A tyrosine on one of the target's helices is the most distinctive residue of the site, a largely helical surface with nonpolar side chains and a neighbouring loop glutamate. The target is a carrier domain-containing protein from an unclassified Streptomyces, possibly a single domain of it, and the binder is a nanobody. All structures and binding effects described here are computational predictions, not laboratory measurements.

Target sequence: MSVSKQAFTDERAPYDEFMKELWAEVLGVEIDYDRGFLDNGGDSFRAVQIVNRVFEETGKEIDYLDVLEAQSPGALSRLLASAPSGR

Starting nanobody: QVKLQQSGGGLVQPGGSLRLSCAASESFSNLVDAGWYRQAPGNQRELVATITSGGSTSYADSVKGRFTISRDNAKNTVYLQMNNLEPGDTAVYYCNLVYREGPGLYNNYWGQGTQVTVSS

Predicted complex (target, then binder):
Amino acid sequence: MSVSKQAFTDERAPYDEFMKELWAEVLGVEIDYDRGFLDNGGDSFRAVQIVNRVFEETGKEIDYLDVLEAQSPGALSRLLASAPSGR
Amino acid sequence: QVKLQQSGGGLVQPGGSLRLSCAASESFSNLVDAGWYRQAPGNQRELVATITSGGSTSYADSVKGRFTISRDNAKNTVYLQMNNLEPGDTAVYYCNLVYREGPGLYNNYWGQGTQVTVSS
């Protein structure tokens, strides 16, 4: 069902691996990490899946439009790191 | 379950105008985003315009200055005003509404599609 919460306790950047894995799972393809969500085949339905999964796994709510407009998984990971916790 | 009903498409000459409508069966009180997408034969679907619940708009470069997205909360309806239409605007247009139904519980809904054909 979900990405393990243990993934973001890694001493590396806390959300980079989480976001890469999430994009790969939701989009169902090999991700070009230098391309945006839409360029990797994303759409409205999958962006909804991303925001819902982010909240479920991290307790943080990110803006749906930020997912659609994300220029890389890393950019979205950094935005998530700066987002206030809803926990 | 939100249902969307689109209207307003059709055939128009280059330089003409059309207004697309997308009426929702549910109030916009929980709407966070609305958008219009289009897909021409042989092409990938592309995002055309979005409007957030706060009223911020965004447009594809190919339609900036010609298309305007708007919404009427009282009628639960989103519009796309298309001016100075070009043959390259020929496509099936789809509205998409995103509702926030709880923390981390977003759902999106698609209209049935409407054909816009720009032909001289």

Residues are numbered sequentially along each chain, not by an antibody scheme. At the start, the target tyrosine, Tyr64, meets binder Asp33 in CDR1 and Val98 in CDR3. The rest of CDR3 reaches target Ser44, Phe45, Val48, Val51, Asn52, Phe55 and Glu61. Binder Thr52 in CDR2 rests on target Leu65, while framework Tyr37 hydrogen-bonds to target Ser44 and framework Arg45 pairs with target Asp43.

The first mutant is V98I/Y106F, both in CDR3. Binder Val98 lies against target Val48 and Tyr64, while binder Tyr106 covers target Val48, Val51 and Asn52 and hydrogen-bonds to Asn52 and Glu61. With these edits included, the binder is predicted to underperform the starting design. No reliable pose emerges. Losing the tyrosine hydroxyl may cost the Glu61 bond, although the larger isoleucine could also contribute.

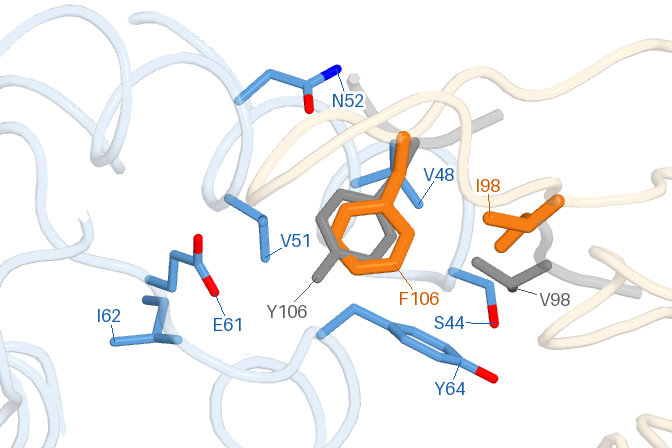
V98I/Y106F near target Val48, Val51, Glu61 and Tyr64, with old side chains in gray, new ones in orange and target residues in blue. Here and below, any dashes link polar atoms that lie close in one sampled model; the text goes by what most predictions agree on, which may be fewer bonds.

R100S replaces the CDR3 arginine that forms a salt bridge with target Glu61. Computed binding comes out weaker than for the starting design. The binder cannot be placed with confidence, plausibly because a short, neutral serine cannot supply the charge pair.

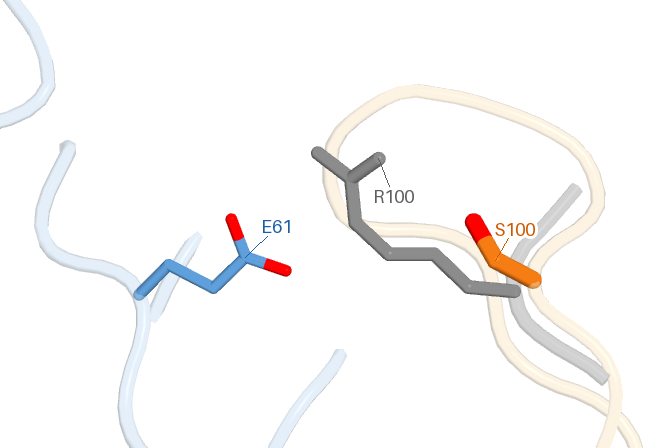
R100S laid onto the earlier pose, with target Glu61.

G104I/N107Y alters two CDR3 residues: Gly104 grazes target Asn52 and Phe55, and Asn107 grazes target Val48. Binding is expected to decrease relative to the start. The pose is uncertain, and such light original contacts do not explain the loss.

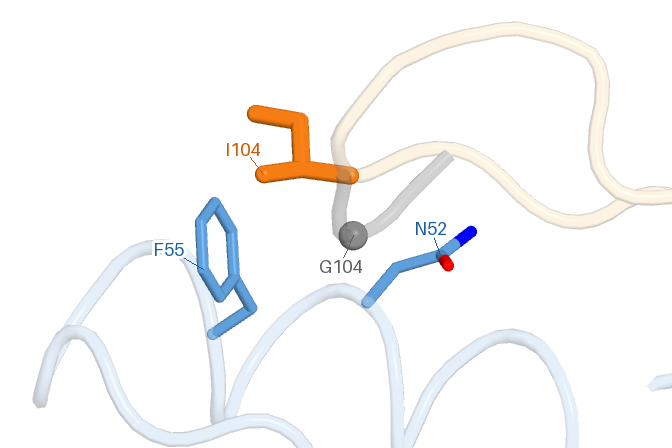
G104I laid onto the earlier pose, with target Asn52 and Phe55.

S58T/L105Q changes a CDR2 serine with no lasting target contact and a CDR3 leucine that brushes target Asn52. The pair likely makes a tighter binder in the model and is carried forward. Neither new residue engages the target further, but binder Asn108 gains hydrogen bonds to the backbone and side chain of target Ser44. The benefit may be indirect and cannot be assigned to either edit.

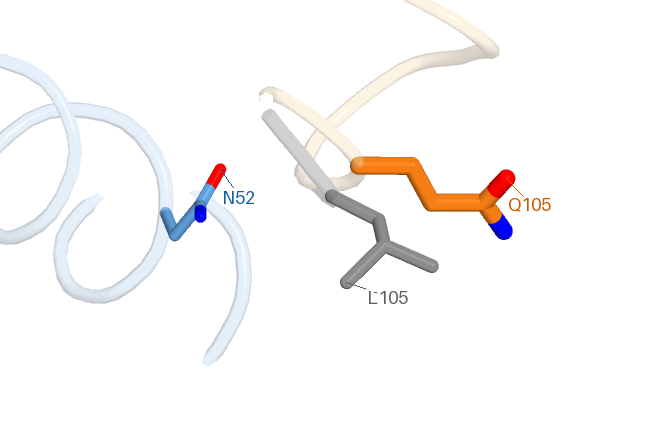
L105Q beside target Asn52.

Y106P removes a ring that now lies against target Val48, Val51, Glu61 and Tyr64. This tyrosine also hydrogen-bonds to Glu61 and, through its own backbone, to target Asn52. The mutant is predicted to fall far short of the best design so far, and it has no dependable pose. Proline lacks the ring, hydroxyl and backbone NH, so several interactions probably fail together.

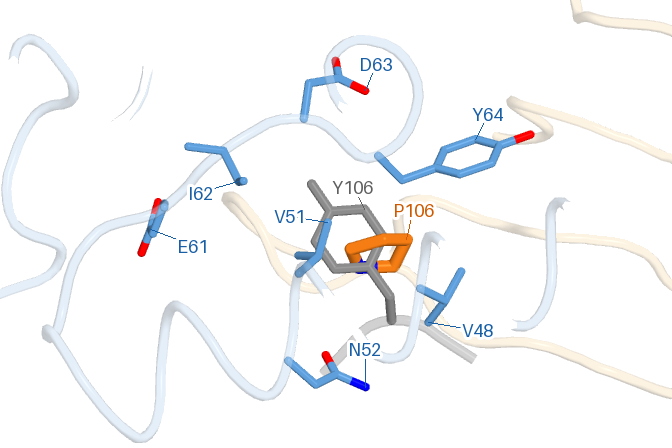
Y106P among target Val48, Val51, Asn52, Glu61 and Tyr64.

N107Q lengthens a CDR3 amide that only skims target Val48. Predicted binding comes out about equal to the best design so far, and the edit is not kept. Gln107 remains peripheral. Binder Trp110 gains contact with target Phe45, perhaps offsetting the hydrogen bonds to target Ser44 that binder Asn96 and Asn108 lose.

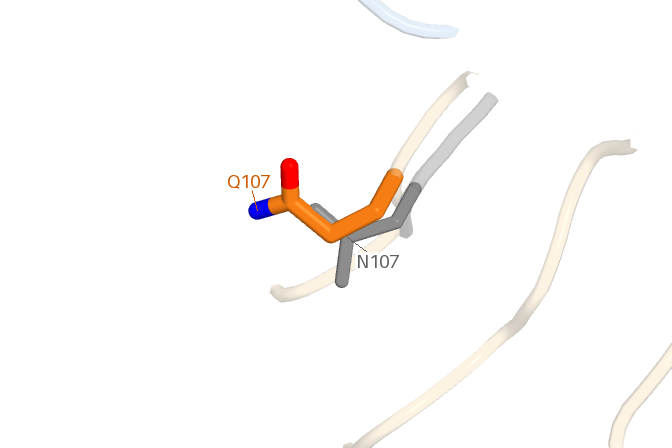
N107Q, with no target residue close enough to be drawn.

Y106N puts a small amide in place of the tyrosine that spans target Val48, Val51, Glu61 and Tyr64. Binding is expected to decrease. The nanobody adopts a different pose, with its Asn106 hydrogen-bonded to the backbone of target Leu38, Gly41 and Gly42. This suggests that the tyrosine helps hold the original arrangement.

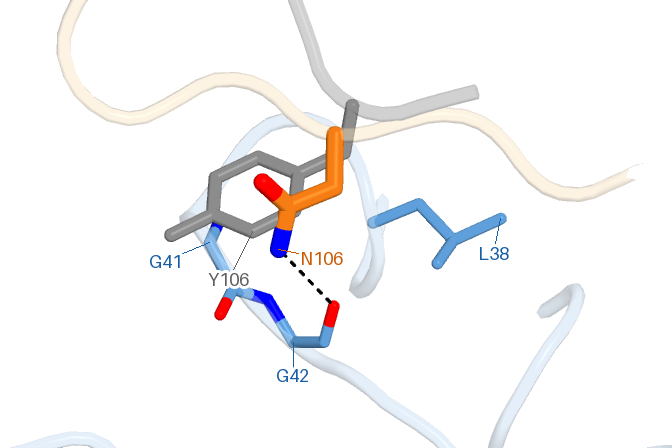
Y106N with the old binder laid onto the new pose, near target Leu38, Gly41 and Gly42.

P103Y/Y106S changes the same tyrosine along with CDR3 Pro103, which rests on target Phe55. The prediction is a far looser binder, without a trustworthy pose. Loss of Tyr106 would fit the earlier mutants, but the effect of P103Y cannot be separated.

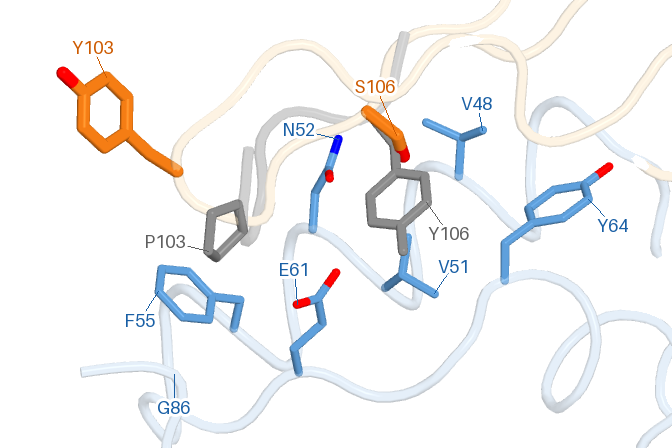
P103Y/Y106S laid onto the earlier pose, with target Val48, Val51, Phe55, Glu61 and Tyr64.

N108Q extends the CDR3 asparagine that hydrogen-bonds to target Ser44 and touches Phe45 and Val48. With this edit, the binder is predicted to underperform the best design so far. Gln108 contacts target Phe45 and bonds to its backbone but gives up Ser44 and Val48, and binder Tyr37 loses its packing against Ser44. The longer amide seems to fit this spot less well.

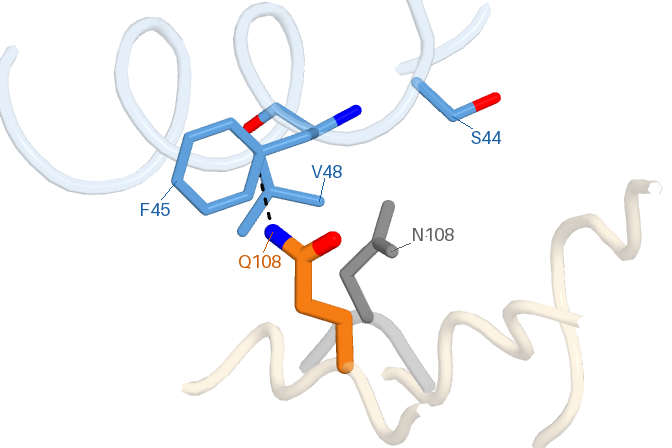
N108Q beside target Ser44, Phe45 and Val48.

V98Y/G104E replaces the valine against target Val48 and Tyr64 and the glycine near target Asn52 and Phe55. Computed binding comes out far weaker, and the placement is unresolved. Tyrosine may crowd the valine's space, or the glutamate may be repelled by target Glu61.

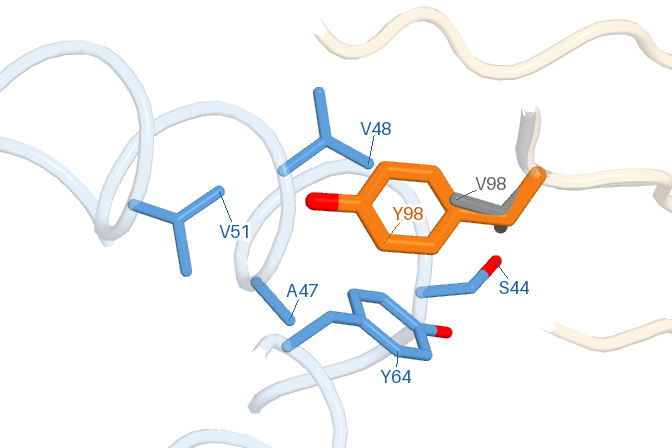
V98Y laid onto the earlier pose, with target Ser44, Ala47, Val48, Val51 and Tyr64.

D33E/P103E introduces glutamates where the binder touches target Tyr64 and Phe55, respectively. Binding is expected to stay level, and the pair is not retained. Binder Glu33 now contacts target Phe45 and bonds to its backbone, while binder Glu103 has no steady partner. Because the pose differs, the tie says little about how glutamate suits the original contacts.

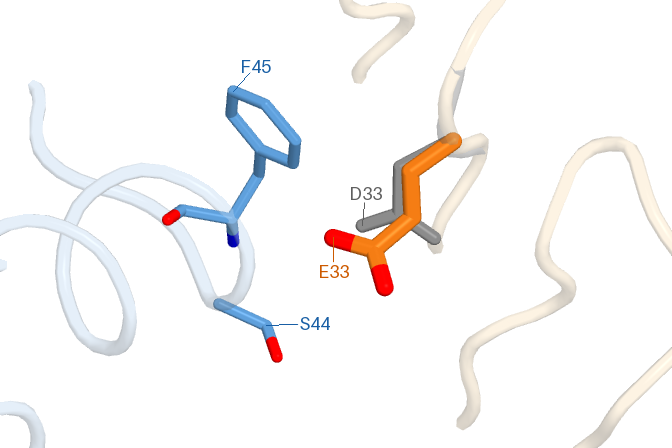
D33E with the old binder laid onto the new pose, near target Ser44 and Phe45.

R100N/Y106W alters both CDR3 side chains that bond to target Glu61, including the ring over target Val48 and Val51. This likely makes a far looser binder, for which the model finds no convincing pose. Neither replacement reproduces the original polar group, which may leave Glu61 poorly paired.

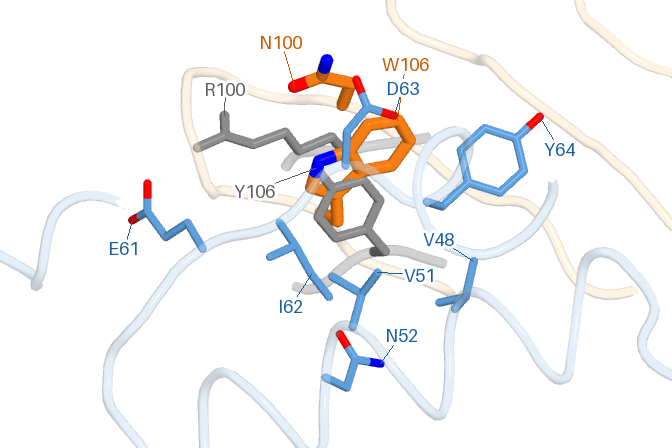
R100N/Y106W near target Val48, Val51, Asn52, Glu61 and Tyr64.

G104S changes only the glycine that brushes target Asn52 and Phe55. The mutant is predicted to trail the best design so far by a wide margin, with no settled pose. Contacts do not account for this; the loop may depend on a backbone shape that glycine adopts most easily.

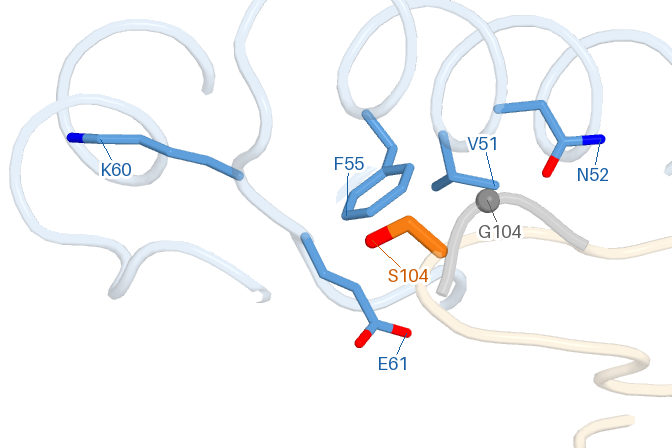
G104S laid onto the earlier pose, with target Asn52, Phe55 and Glu61.

D33L swaps the CDR1 aspartate against target Tyr64 for a branched, nonpolar residue. Modelled binding comes out weaker, and the pose is uncertain. Hydrophobicity alone is apparently not enough here.

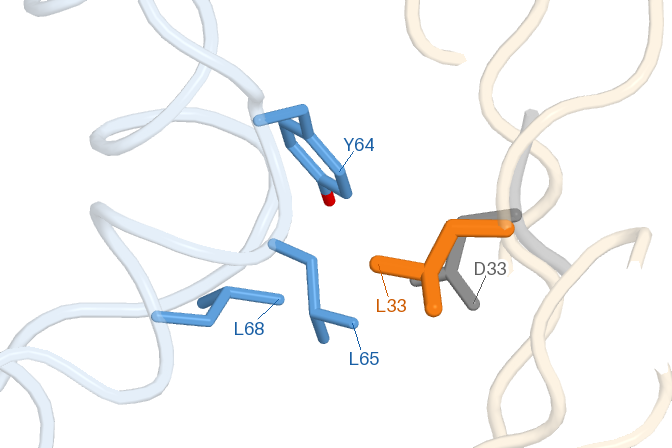
D33L near target Tyr64, Leu65 and Leu68.

N96D/P103F changes the CDR3 asparagine bonded to target Ser44 and the proline on target Phe55. Binding is expected to increase greatly, and both edits are carried forward. Asp96 keeps the hydrogen bond, while Phe103 spreads across target Phe55, Glu61, Pro84, Ser85 and Gly86. Binder Val32 gains contact with target Tyr64, and the binder's Gly104 backbone bonds to Glu61, although binder Tyr37 and Asn108 lose some contact with Ser44. The broader aromatic packing is a plausible cause, but neither edit is tested alone.

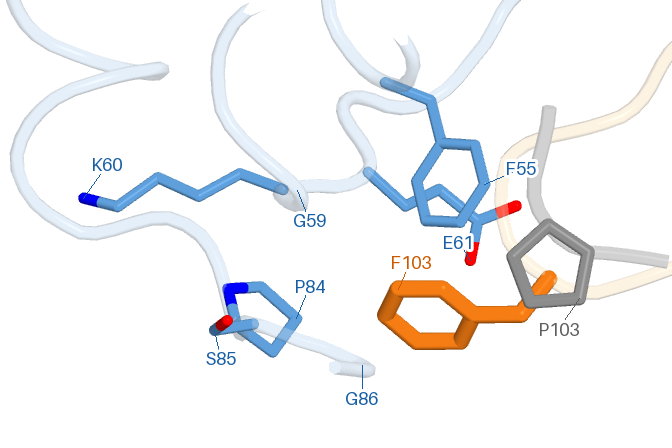
P103F among target Phe55, Glu61, Pro84, Ser85 and Gly86.

S56R places arginine at a CDR2 position with no regular target contact. The binder is predicted to be neither tighter nor looser, so the serine stays. Arg56 forms a salt bridge with target Glu69, whose benefit may be cancelled by the cost of desolvating and ordering the side chains.

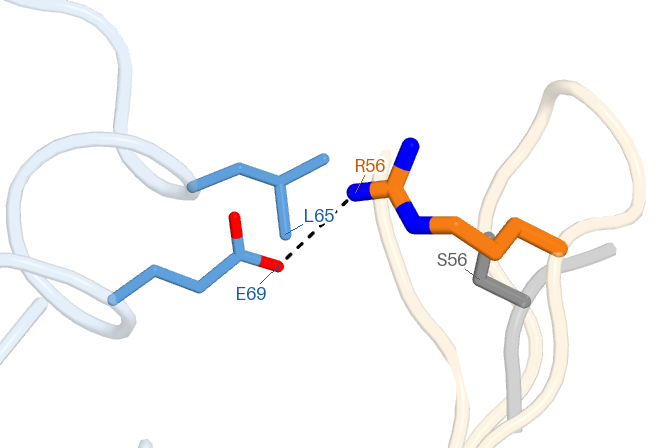
S56R near target Leu65 and Glu69.

D33W replaces the aspartate that now both touches and hydrogen-bonds to target Tyr64. With this edit, the binder is predicted to far outbind the best design so far, and the edit is kept. Trp33 lies against target Ser44, Tyr64, Leu65 and Leu68, although binder Asn108 loses its remaining bond to Ser44. The broad indole probably covers this mostly nonpolar patch better than leucine, though leucine was tried in an earlier background.

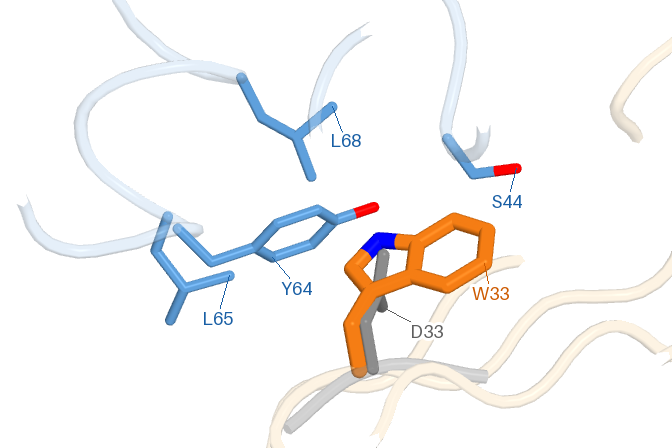
D33W among target Ser44, Tyr64, Leu65 and Leu68.

F103L/G104N changes the ring that spans target Phe55, Glu61 and Pro84 to Gly86, and the glycine whose backbone bonds to Glu61. Predicted binding comes out weaker. Leu103 reaches only Phe55, while Asn104 touches Phe55 and Glu61 and bonds to the backbone of target Ile62. Binder Gln105 shifts from target Phe55 to Asn52, and binder Arg100 and Tyr106 lose their bonds to Glu61. Reduced packing and the disrupted polar network may both contribute.

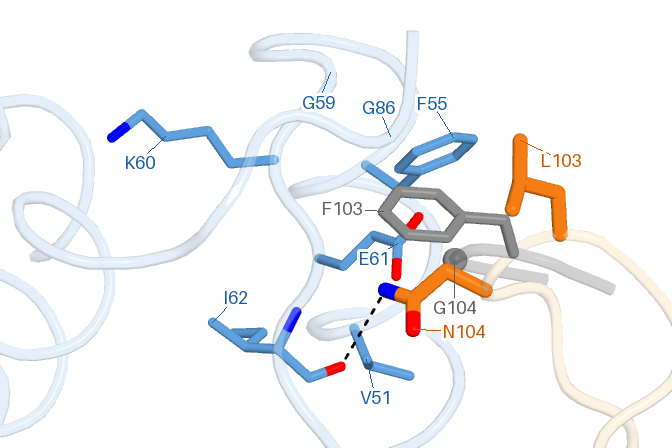
F103L/G104N near target Phe55, Glu61, Ile62 and Gly86.

The best design overall carries D33W/S58T/N96D/P103F/L105Q. It is predicted to bind far better than the start, with a confidently modelled interface.

Final nanobody: QVKLQQSGGGLVQPGGSLRLSCAASESFSNLVWAGWYRQAPGNQRELVATITSGGSTTYADSVKGRFTISRDNAKNTVYLQMNNLEPGDTAVYYCDLVYREGFGQYNNYWGQGTQVTVSS

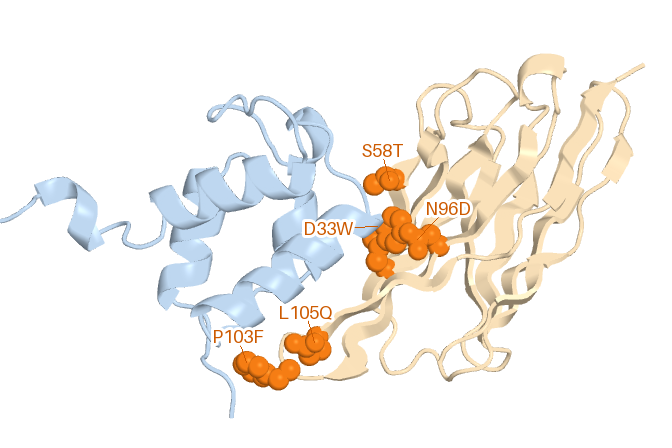
The final complex, with the target in pale blue, the binder in pale orange and the side chains that differ from the start as orange spheres.

The predictions favor a binder that covers this site with aromatic side chains: Trp33 on target Tyr64, Leu65 and Leu68; Phe103 on target Phe55 and the Pro84 to Gly86 loop; and Tyr106 over target Val48 and Val51. Target Glu61 is best served by the binder's Arg100 charge, Tyr106 hydroxyl and Gly104 backbone together. Near target Ser44 and Val48, the favored design pairs framework Tyr37 with compact binder residues Asp96, Val98 and Asn108. The predictions argue against replacing Tyr106, Arg100 or Gly104, since every mutant that does so fares worse, and against leucine at binder position 33 or glutamine at 108. An added salt bridge to target Glu69 brings no predicted gain.